Biochemist: The starting design is an 88-residue minibinder: NRGDVTEEDLALMDQAIDLAQRVGPDNRIVRFLKAAMEAAKEALDKDEFLKALAYYIVFLRQEVREIGTEELRAALREAKEIYRRIAQ

Its target is 2-C-methyl-D-erythritol 2,4-cyclodiphosphate synthase from Deinococci: MSSLRIGFGEDSHRLVSTRRLVIGGVDIPNSPHGAEAVSDGDVLLHALADSLLSSFSEGDIGDLFPPCDSNSIGLSSKTILAAVLKYLRSNHGYFTINNLAGTVTIDKPKLGPHRLAIREQIASLTNINPSQVGVTFKTSEGLSPDHVQARVSVLIATSTEP

Predicted structure:
């Protein structure tokens, strides 16, 4: 017997011209800017990690670091995601990701040409099929040109019998 | 390669294990940071392993006694030494 859990996560950063843009584990070539962050600033992977924690009522990534975690040390988003998956399986046992849906909001550059690569990378990092990974791209309609944001929801199936 | 782990490296790891026992194995931050070290090790990413180890040491010392940014830098230096030895 299994049960279903919904998780939701968000992440956002200011965009600055001195950084590369990384989305869903993919370096976006020819971007005029990237996320201002201690880590690689990958809002999509961070939102995904938070959505996974949320589905098990485990808070967010920030709750899993020491209170002084805003210093100069930052794990990559891929490491954080892998650690979250290991952590959740250790704490909650077997589960599967039925599917996930994410939206990235950024005015420039356009991310559509990278959609397939982003879906494949997330599928690889989570051991699911690319058809289970939905990613859409939006703009702020010019309201927030120096901002990038991601939102992710996941549907988790667990094998639990109290 | 892996045969270059010294007795000093093992003593440092024993200290980390002892501190973890004082915090408790069910502590969420301990469990997460161990998972991060395992993930970095599986990816053969030395820099990520060192970062995760530094967070782990900082947290363990913080639970025993409050620490500041200076102790984080010291813990990172210690973690770099352990990593350098293990990676050889």
């Amino acid at each position: 017997m299994s049960s279903l859990r919904i998780g939701f996560g968000e992440d956002s950063h200011r965009l600055v011209s001195t950084r590369r843009l990384v989305i869903g584990g993919v370096d976006i070539p020819n971007s005029p800017h990237g996320a201002e962050a201690v880590s690689d600033g990958d809002v999509l992977l961070h939102a995904l990690a938070d959505s996974l924690l949320s589905s098990f009522s485990e808070g967010d990534i920030g709750d899993l670091f020491p209170p002084c975690d805003s210093n100069s040390i930052g794990l990559s988003s891929k490491t954080i995601l892998a650690a979250v998956l290991k952590y959740l399986r250790s704490n909650h046992g077997y589960f599967t990701i039925n599917n996930l849906a994410g939206t990235v909001t950024i005015d420039k550059p356009k991310l559509g040409p990278h959609r397939l690569a982003i879906r494949e990378q997330i599928a690889s990092l989570t051991n699911i099929n690319p058809s289970q990974v939905g990613v859409t791209f939006k703009t702020s309609e010019g309201l927030s040109p120096d901002h990038v944001q991601a939102r992710v929801s996941v549907l988790i199936a667990t094998s639990t019998e109290p | 390669n892996r045969g270059d782990v010294t007795e000093e490296d093992l003593a440092l790891m024993d200290q980390a294990i002892d501190l973890a026992q004082r915090v408790g194995p069910d502590n969420r931050i301990v469990r997460f940071l161990k998972a991060a070290m395992e993930a970095a090790k599986e990816a053969l990413d030395k820099d990520e392993f060192l970062k995760a180890l530094a967070y782990y040491i900082v947290f363990l010392r913080q639970e025993v006694r409050e620490i500041g940014t200076e102790e984080l830098r010291a813990a990172l230096r210690e973690a770099k030494e352990i990593y350098r030895r293990i990676a050889q």

How does the binder sit?

Structural biologist: Every structure and binding outcome we discuss is computed, not measured. On binder helix 2, Phe32 nestles among target Leu64, Phe65, Ala83, Val84 and Tyr87, while Arg28 and Glu42 form salt bridges with target Glu58 and Lys86, respectively. Helix 3 follows the target loops carrying Pro66, Ile73 and Ser76. Each trial alters the baseline, the best binder so far.

Biochemist: What comes of Arg31→Gln and Glu48→Arg?

Structural biologist: They are expected to reduce affinity greatly, and no reliable pose emerges. In the baseline, Arg31 on helix 2 hydrogen-bonds to target Asn91, and Glu48 on helix 3 to target Ser76 and Thr79. Arginine cannot accept hydrogen bonds as a carboxylate does, which may contribute.

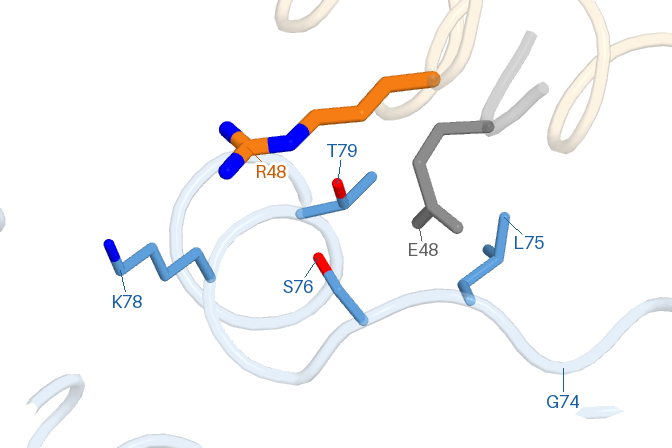
Glu48→Arg, with the old side chain gray, the new one orange, and target residues including Ser76 and Thr79 blue. Throughout, dashed lines are the polar contacts of just the one model drawn; only those that persist from model to model count as bonds in the text.

Biochemist: And Leu33→Trp with Ala36→Gln, on helix 2?

Structural biologist: A large loss of affinity is expected. Leu33 rests on target Pro66, and Ala36 grazes target Leu75, Thr79 and Ala83. The bigger side chains may crowd the interface, but the variant's placement is too uncertain to tell.

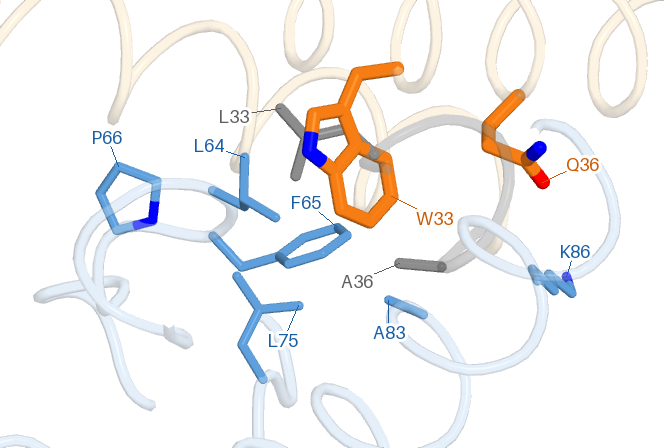
Leu33→Trp and Ala36→Gln beside target Pro66, Leu75 and Ala83.

Biochemist: What about Arg28→Lys and Phe32→Asp?

Structural biologist: This pair is expected to reduce affinity sharply, leaving no trustworthy pose. Aspartate puts a charge where Phe32 fills the target's hydrophobic patch, and stripping water from a charge is costly. That is a plausible cause, though Arg28, the partner of target Glu58, changes too.

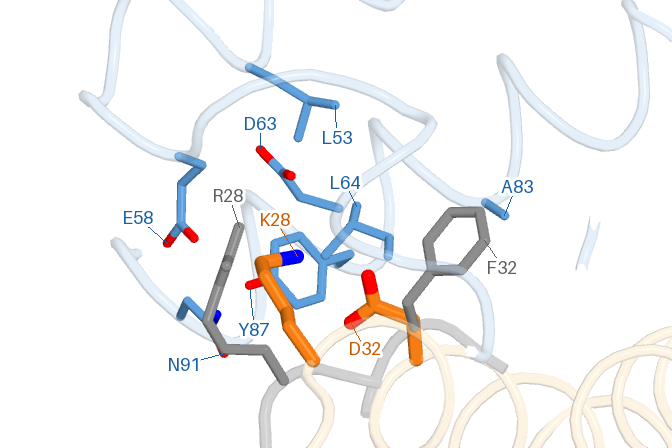
Phe32→Asp and Arg28→Lys, overlaid on the earlier pose, near target Glu58, Leu64 and Tyr87.

Biochemist: How do Val58→Ile and Phe59→Leu fare on helix 3?

Structural biologist: They are expected to enhance affinity greatly, and both enter the baseline. The contacts don't explain why. Phe59 leans on target Pro66, whereas neither new residue touches the target consistently, and binder Arg28 stops packing against target Tyr87.

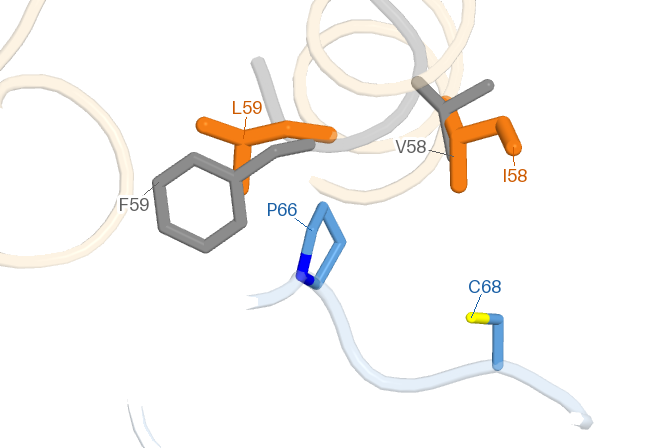
Val58→Ile and Phe59→Leu with target Pro66 and Cys68.

Biochemist: What happens with Arg28→Lys and Glu48→His?

Structural biologist: Predicted affinity falls steeply, so the baseline stands. Lys28 keeps the salt bridge to target Glu58 but trades the hydrogen bond to target Tyr87 for packing. His48 still bonds to target Ser76 but merely rests against Thr79. Those lost hydrogen bonds may matter, though neither replacement is tested alone.

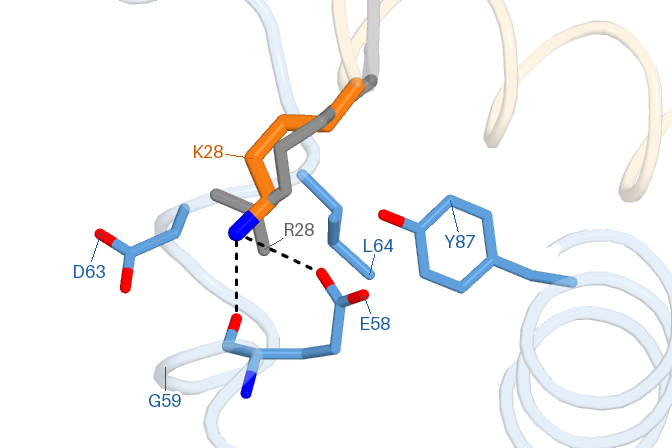
Arg28→Lys near target Glu58, Leu64 and Tyr87.

Biochemist: And Tyr55→Asn with Gln62→Asn, on helix 3?

Structural biologist: Together they are expected to enhance affinity, and both are carried forward. Asn55 keeps tyrosine's contacts with target Phe65 and Pro66, and hydrogen-bonds to the backbone of Ile73 instead of packing against that residue. Asn62 bonds to the backbone of target Pro67, where Gln62 has no lasting contact, and binder Ile58 now meets target Pro66. Short amides seem to suit this loop backbone.

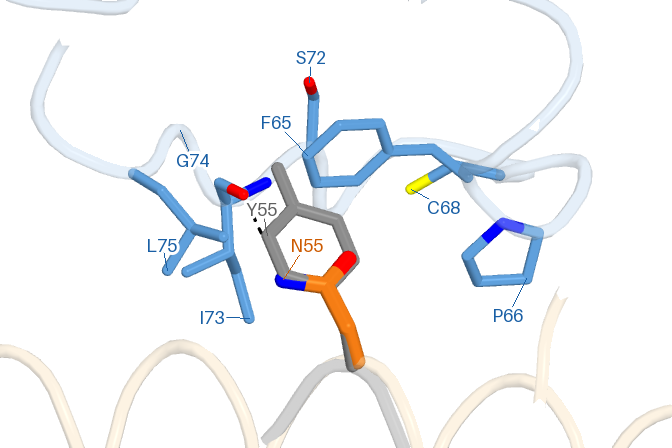
Tyr55→Asn beside target Phe65, Pro66 and Ile73.

Biochemist: What do Ala35→Ile and Asn55→Val do?

Structural biologist: They are expected to reduce affinity severely, with no dependable pose. Ala35, on helix 2, sits against target Ala83, Lys86 and Tyr87, where a branched side chain may fit poorly. Valine also lacks the amide with which Asn55 can bond to target Ile73.

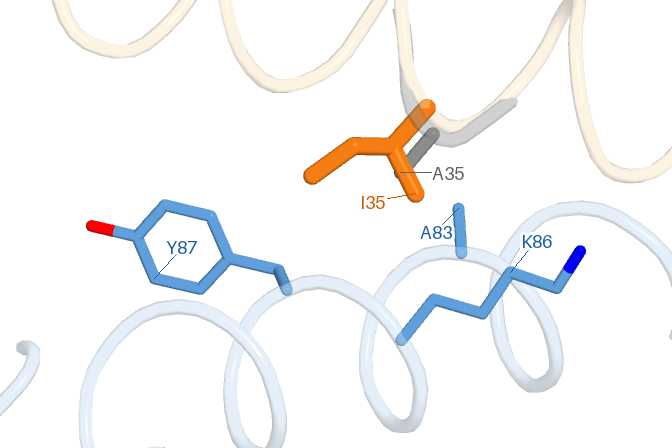
Ala35→Ile facing target Ala83, Lys86 and Tyr87.

Biochemist: How about Ala36→Glu and Ala39→Leu, on helix 2?

Structural biologist: Much weaker binding is predicted, and the binder cannot be placed with confidence. Both alanines face a target helix, with Ala39 against its Ala82 and Lys86. Small side chains probably let the helices approach closely.

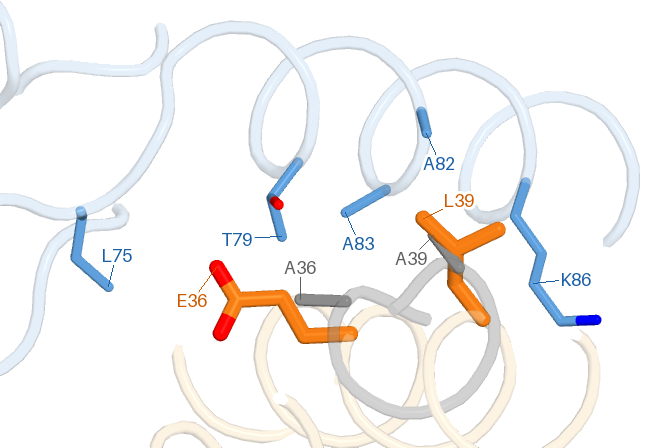
Ala36→Glu and Ala39→Leu opposite target Thr79, Ala82 and Lys86.

Biochemist: And the trial with Ala35→Tyr and Asn62→Phe?

Structural biologist: It is expected to reduce affinity. Tyr35 adds a hydrogen bond to target Ser90, but binder Phe32 loses target Tyr87, and binder Ala39 loses target Ala82 and Lys86, as though the ring props the helices apart. Phe62 touches target Pro67 without asparagine's hydrogen bond.

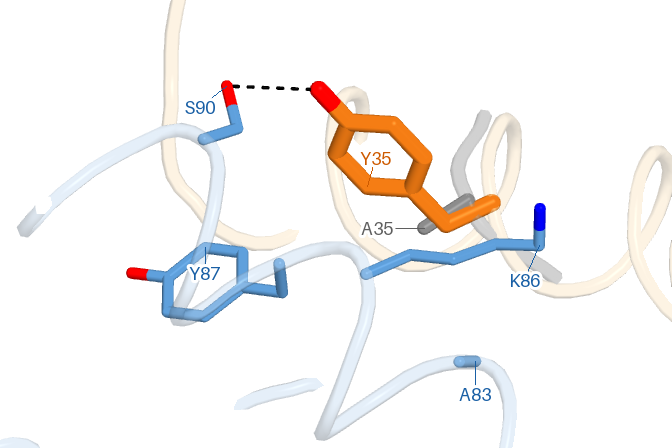
Ala35→Tyr with target Lys86, Tyr87 and Ser90.

Biochemist: What follows from Arg31→Val and Leu33→Arg?

Structural biologist: Expected affinity drops a long way. Val31 stays against target Tyr87 but cannot hydrogen-bond to Asn91. Arg33 gains target Phe65 and a bond to the Leu64 backbone, yet binder Ile29 loses Phe65, and binder Asn55 and Ile58 lose target Pro66. The long, charged side chain may disturb packing around this loop.

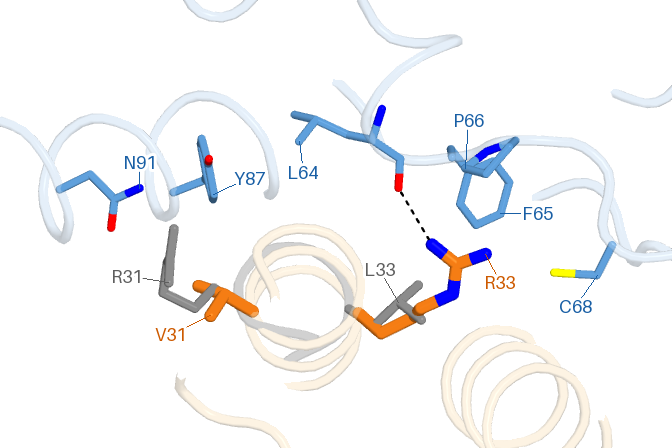
Arg31→Val and Leu33→Arg near target Leu64, Phe65, Tyr87 and Asn91.

Biochemist: What of Lys51→Asn and Leu59→Phe, on helix 3?

Structural biologist: These replacements are expected to reduce affinity greatly. Asn51 touches target Ile73, as lysine does. Leu59 lies against target Pro66 in this baseline, but Phe59 does not hold that contact. Binder Asn55 also loses Pro66, and binder Ala35 loses target Tyr87. Leucine may seat the helix better, though its effect isn't isolated.

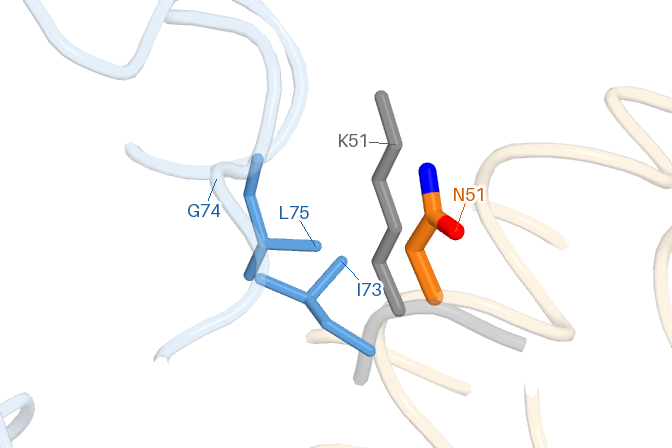
Lys51→Asn beside target Ile73, Gly74 and Leu75.

Biochemist: And Ala36→Tyr on helix 2 with Ala52→Met on helix 3?

Structural biologist: Reduced affinity is the prediction. The alanines only brush the target, whereas both newcomers press against its Phe65 and Leu75, and Tyr36 also reaches its Thr79, Ile80 and Ala83. However, binder Glu48 loses a hydrogen bond to target Ser76, and binder Ala35 and Lys51 lose target Ala83 and Ile73, respectively. Filling space apparently unsettles the neighbours.

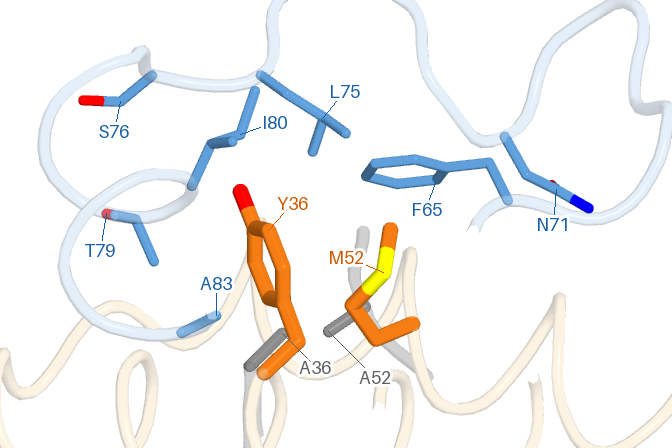
Ala36→Tyr and Ala52→Met among target Phe65, Leu75, Thr79 and Ile80.

Biochemist: What about Ile58→Val and Asn62→Gln?

Structural biologist: They are expected to leave affinity about the same, and the baseline is kept. Val58 still meets target Pro66, while Gln62 gives up the bond to target Pro67. Since both restore starting residues, the earlier gains may owe more to Leu59 and Asn55.

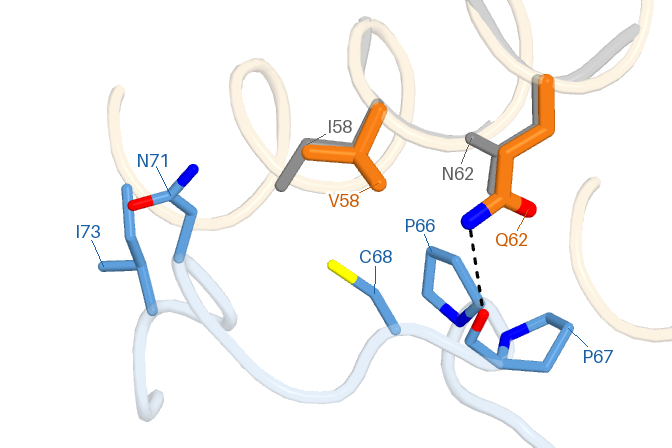
Ile58→Val and Asn62→Gln near target Pro66, Pro67 and Cys68.

Biochemist: How do Lys51→Met and Asn55→Phe compare?

Structural biologist: Predicted affinity is far lower, and the pose is uncertain. Both original residues engage target Ile73. Methionine removes a charge, and phenylalanine's ring cannot replace Asn55's hydrogen bond to the target backbone. Either could contribute.

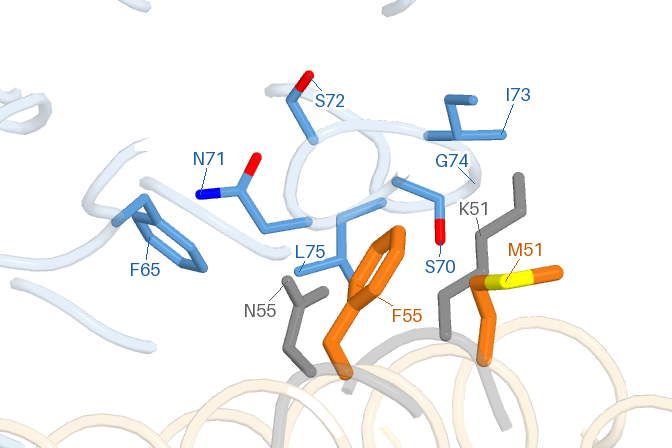
Lys51→Met and Asn55→Phe with target Phe65, Ile73 and Leu75.

Biochemist: And Ile29→Trp with Phe32→Ile, on helix 2?

Structural biologist: That combination is expected to reduce affinity. Trp29 exchanges target Leu64 for Pro67, and Ile32 no longer reaches target Val84. Binder Arg31, Ala35 and Asn55 also lose contacts, so the reshaped surface probably fits less well.

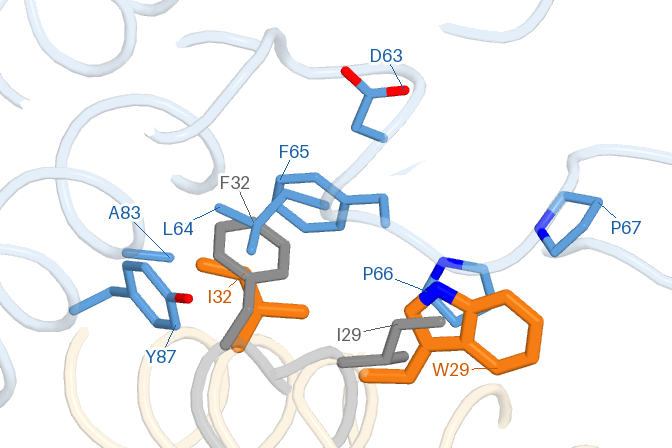
Ile29→Trp and Phe32→Ile beside target Leu64, Phe65, Pro67 and Tyr87.

Biochemist: What is the result of Arg31→Gln and Phe32→Val?

Structural biologist: Affinity is expected to decline. Gln31 preserves the contacts with target Tyr87 and Asn91, but Val32, like isoleucine, falls short of target Val84, and binder Ile29, Ala35 and Ala39 lose some packing. Position 32 seems to need reach as well as hydrophobicity.

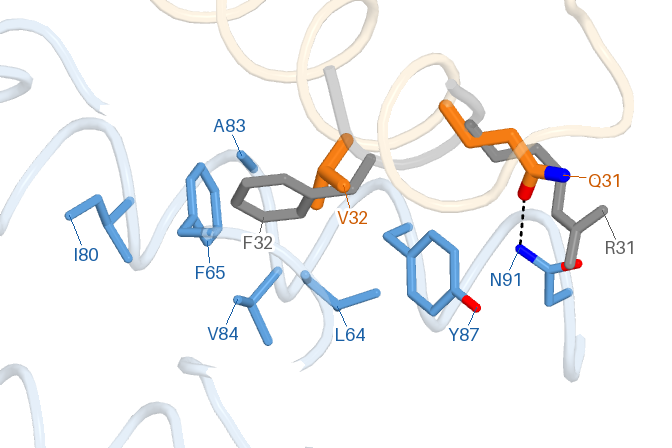
Arg31→Gln and Phe32→Val near target Val84, Tyr87 and Asn91.

Biochemist: Which design is best overall?

Structural biologist: The one carrying Tyr55→Asn, Val58→Ile, Phe59→Leu and Gln62→Asn, which together are expected to enhance affinity greatly over the start. Its interface is predicted with confidence, and its sequence is: NRGDVTEEDLALMDQAIDLAQRVGPDNRIVRFLKAAMEAAKEALDKDEFLKALANYIILLRNEVREIGTEELRAALREAKEIYRRIAQ

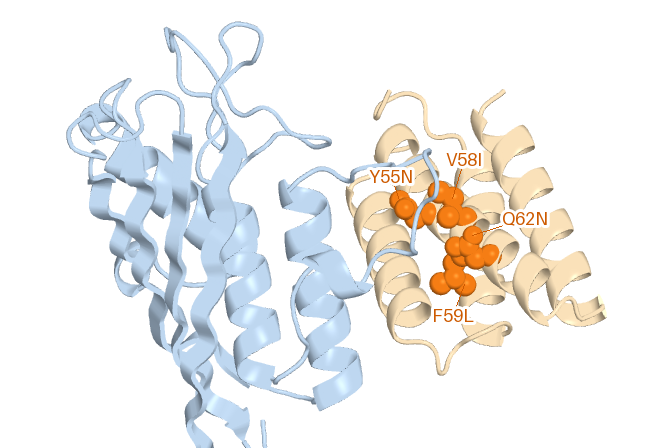
The final complex, with the target pale blue, the binder pale orange and side chains that differ from the start as orange spheres.

Biochemist: So what does this target want from a binder?

Structural biologist: Replacements come in pairs here, so individual preferences are inferences. On binder helix 2, the predictions favor aromatic Phe32 and aliphatic Ile29 against the target's hydrophobic patch, with alanines at 35, 36 and 39. Around them, binder Arg28, Arg31 and Glu42 supply polar partners for target Glu58, Asn91 and Lys86.

On helix 3, they favor Glu48's carboxylate for target Ser76 and Thr79, Lys51 and the small amide of Asn55 beside target Ile73, and leucine at 59 near target Pro66. Positions 58 and 62 appear to tolerate conservative replacements.

They disfavor shrinking or charging position 32, adding bulk at 33 or at those alanines, and giving up the hydrogen bonds at 28, 48 and 55, even when a replacement makes new contacts of its own.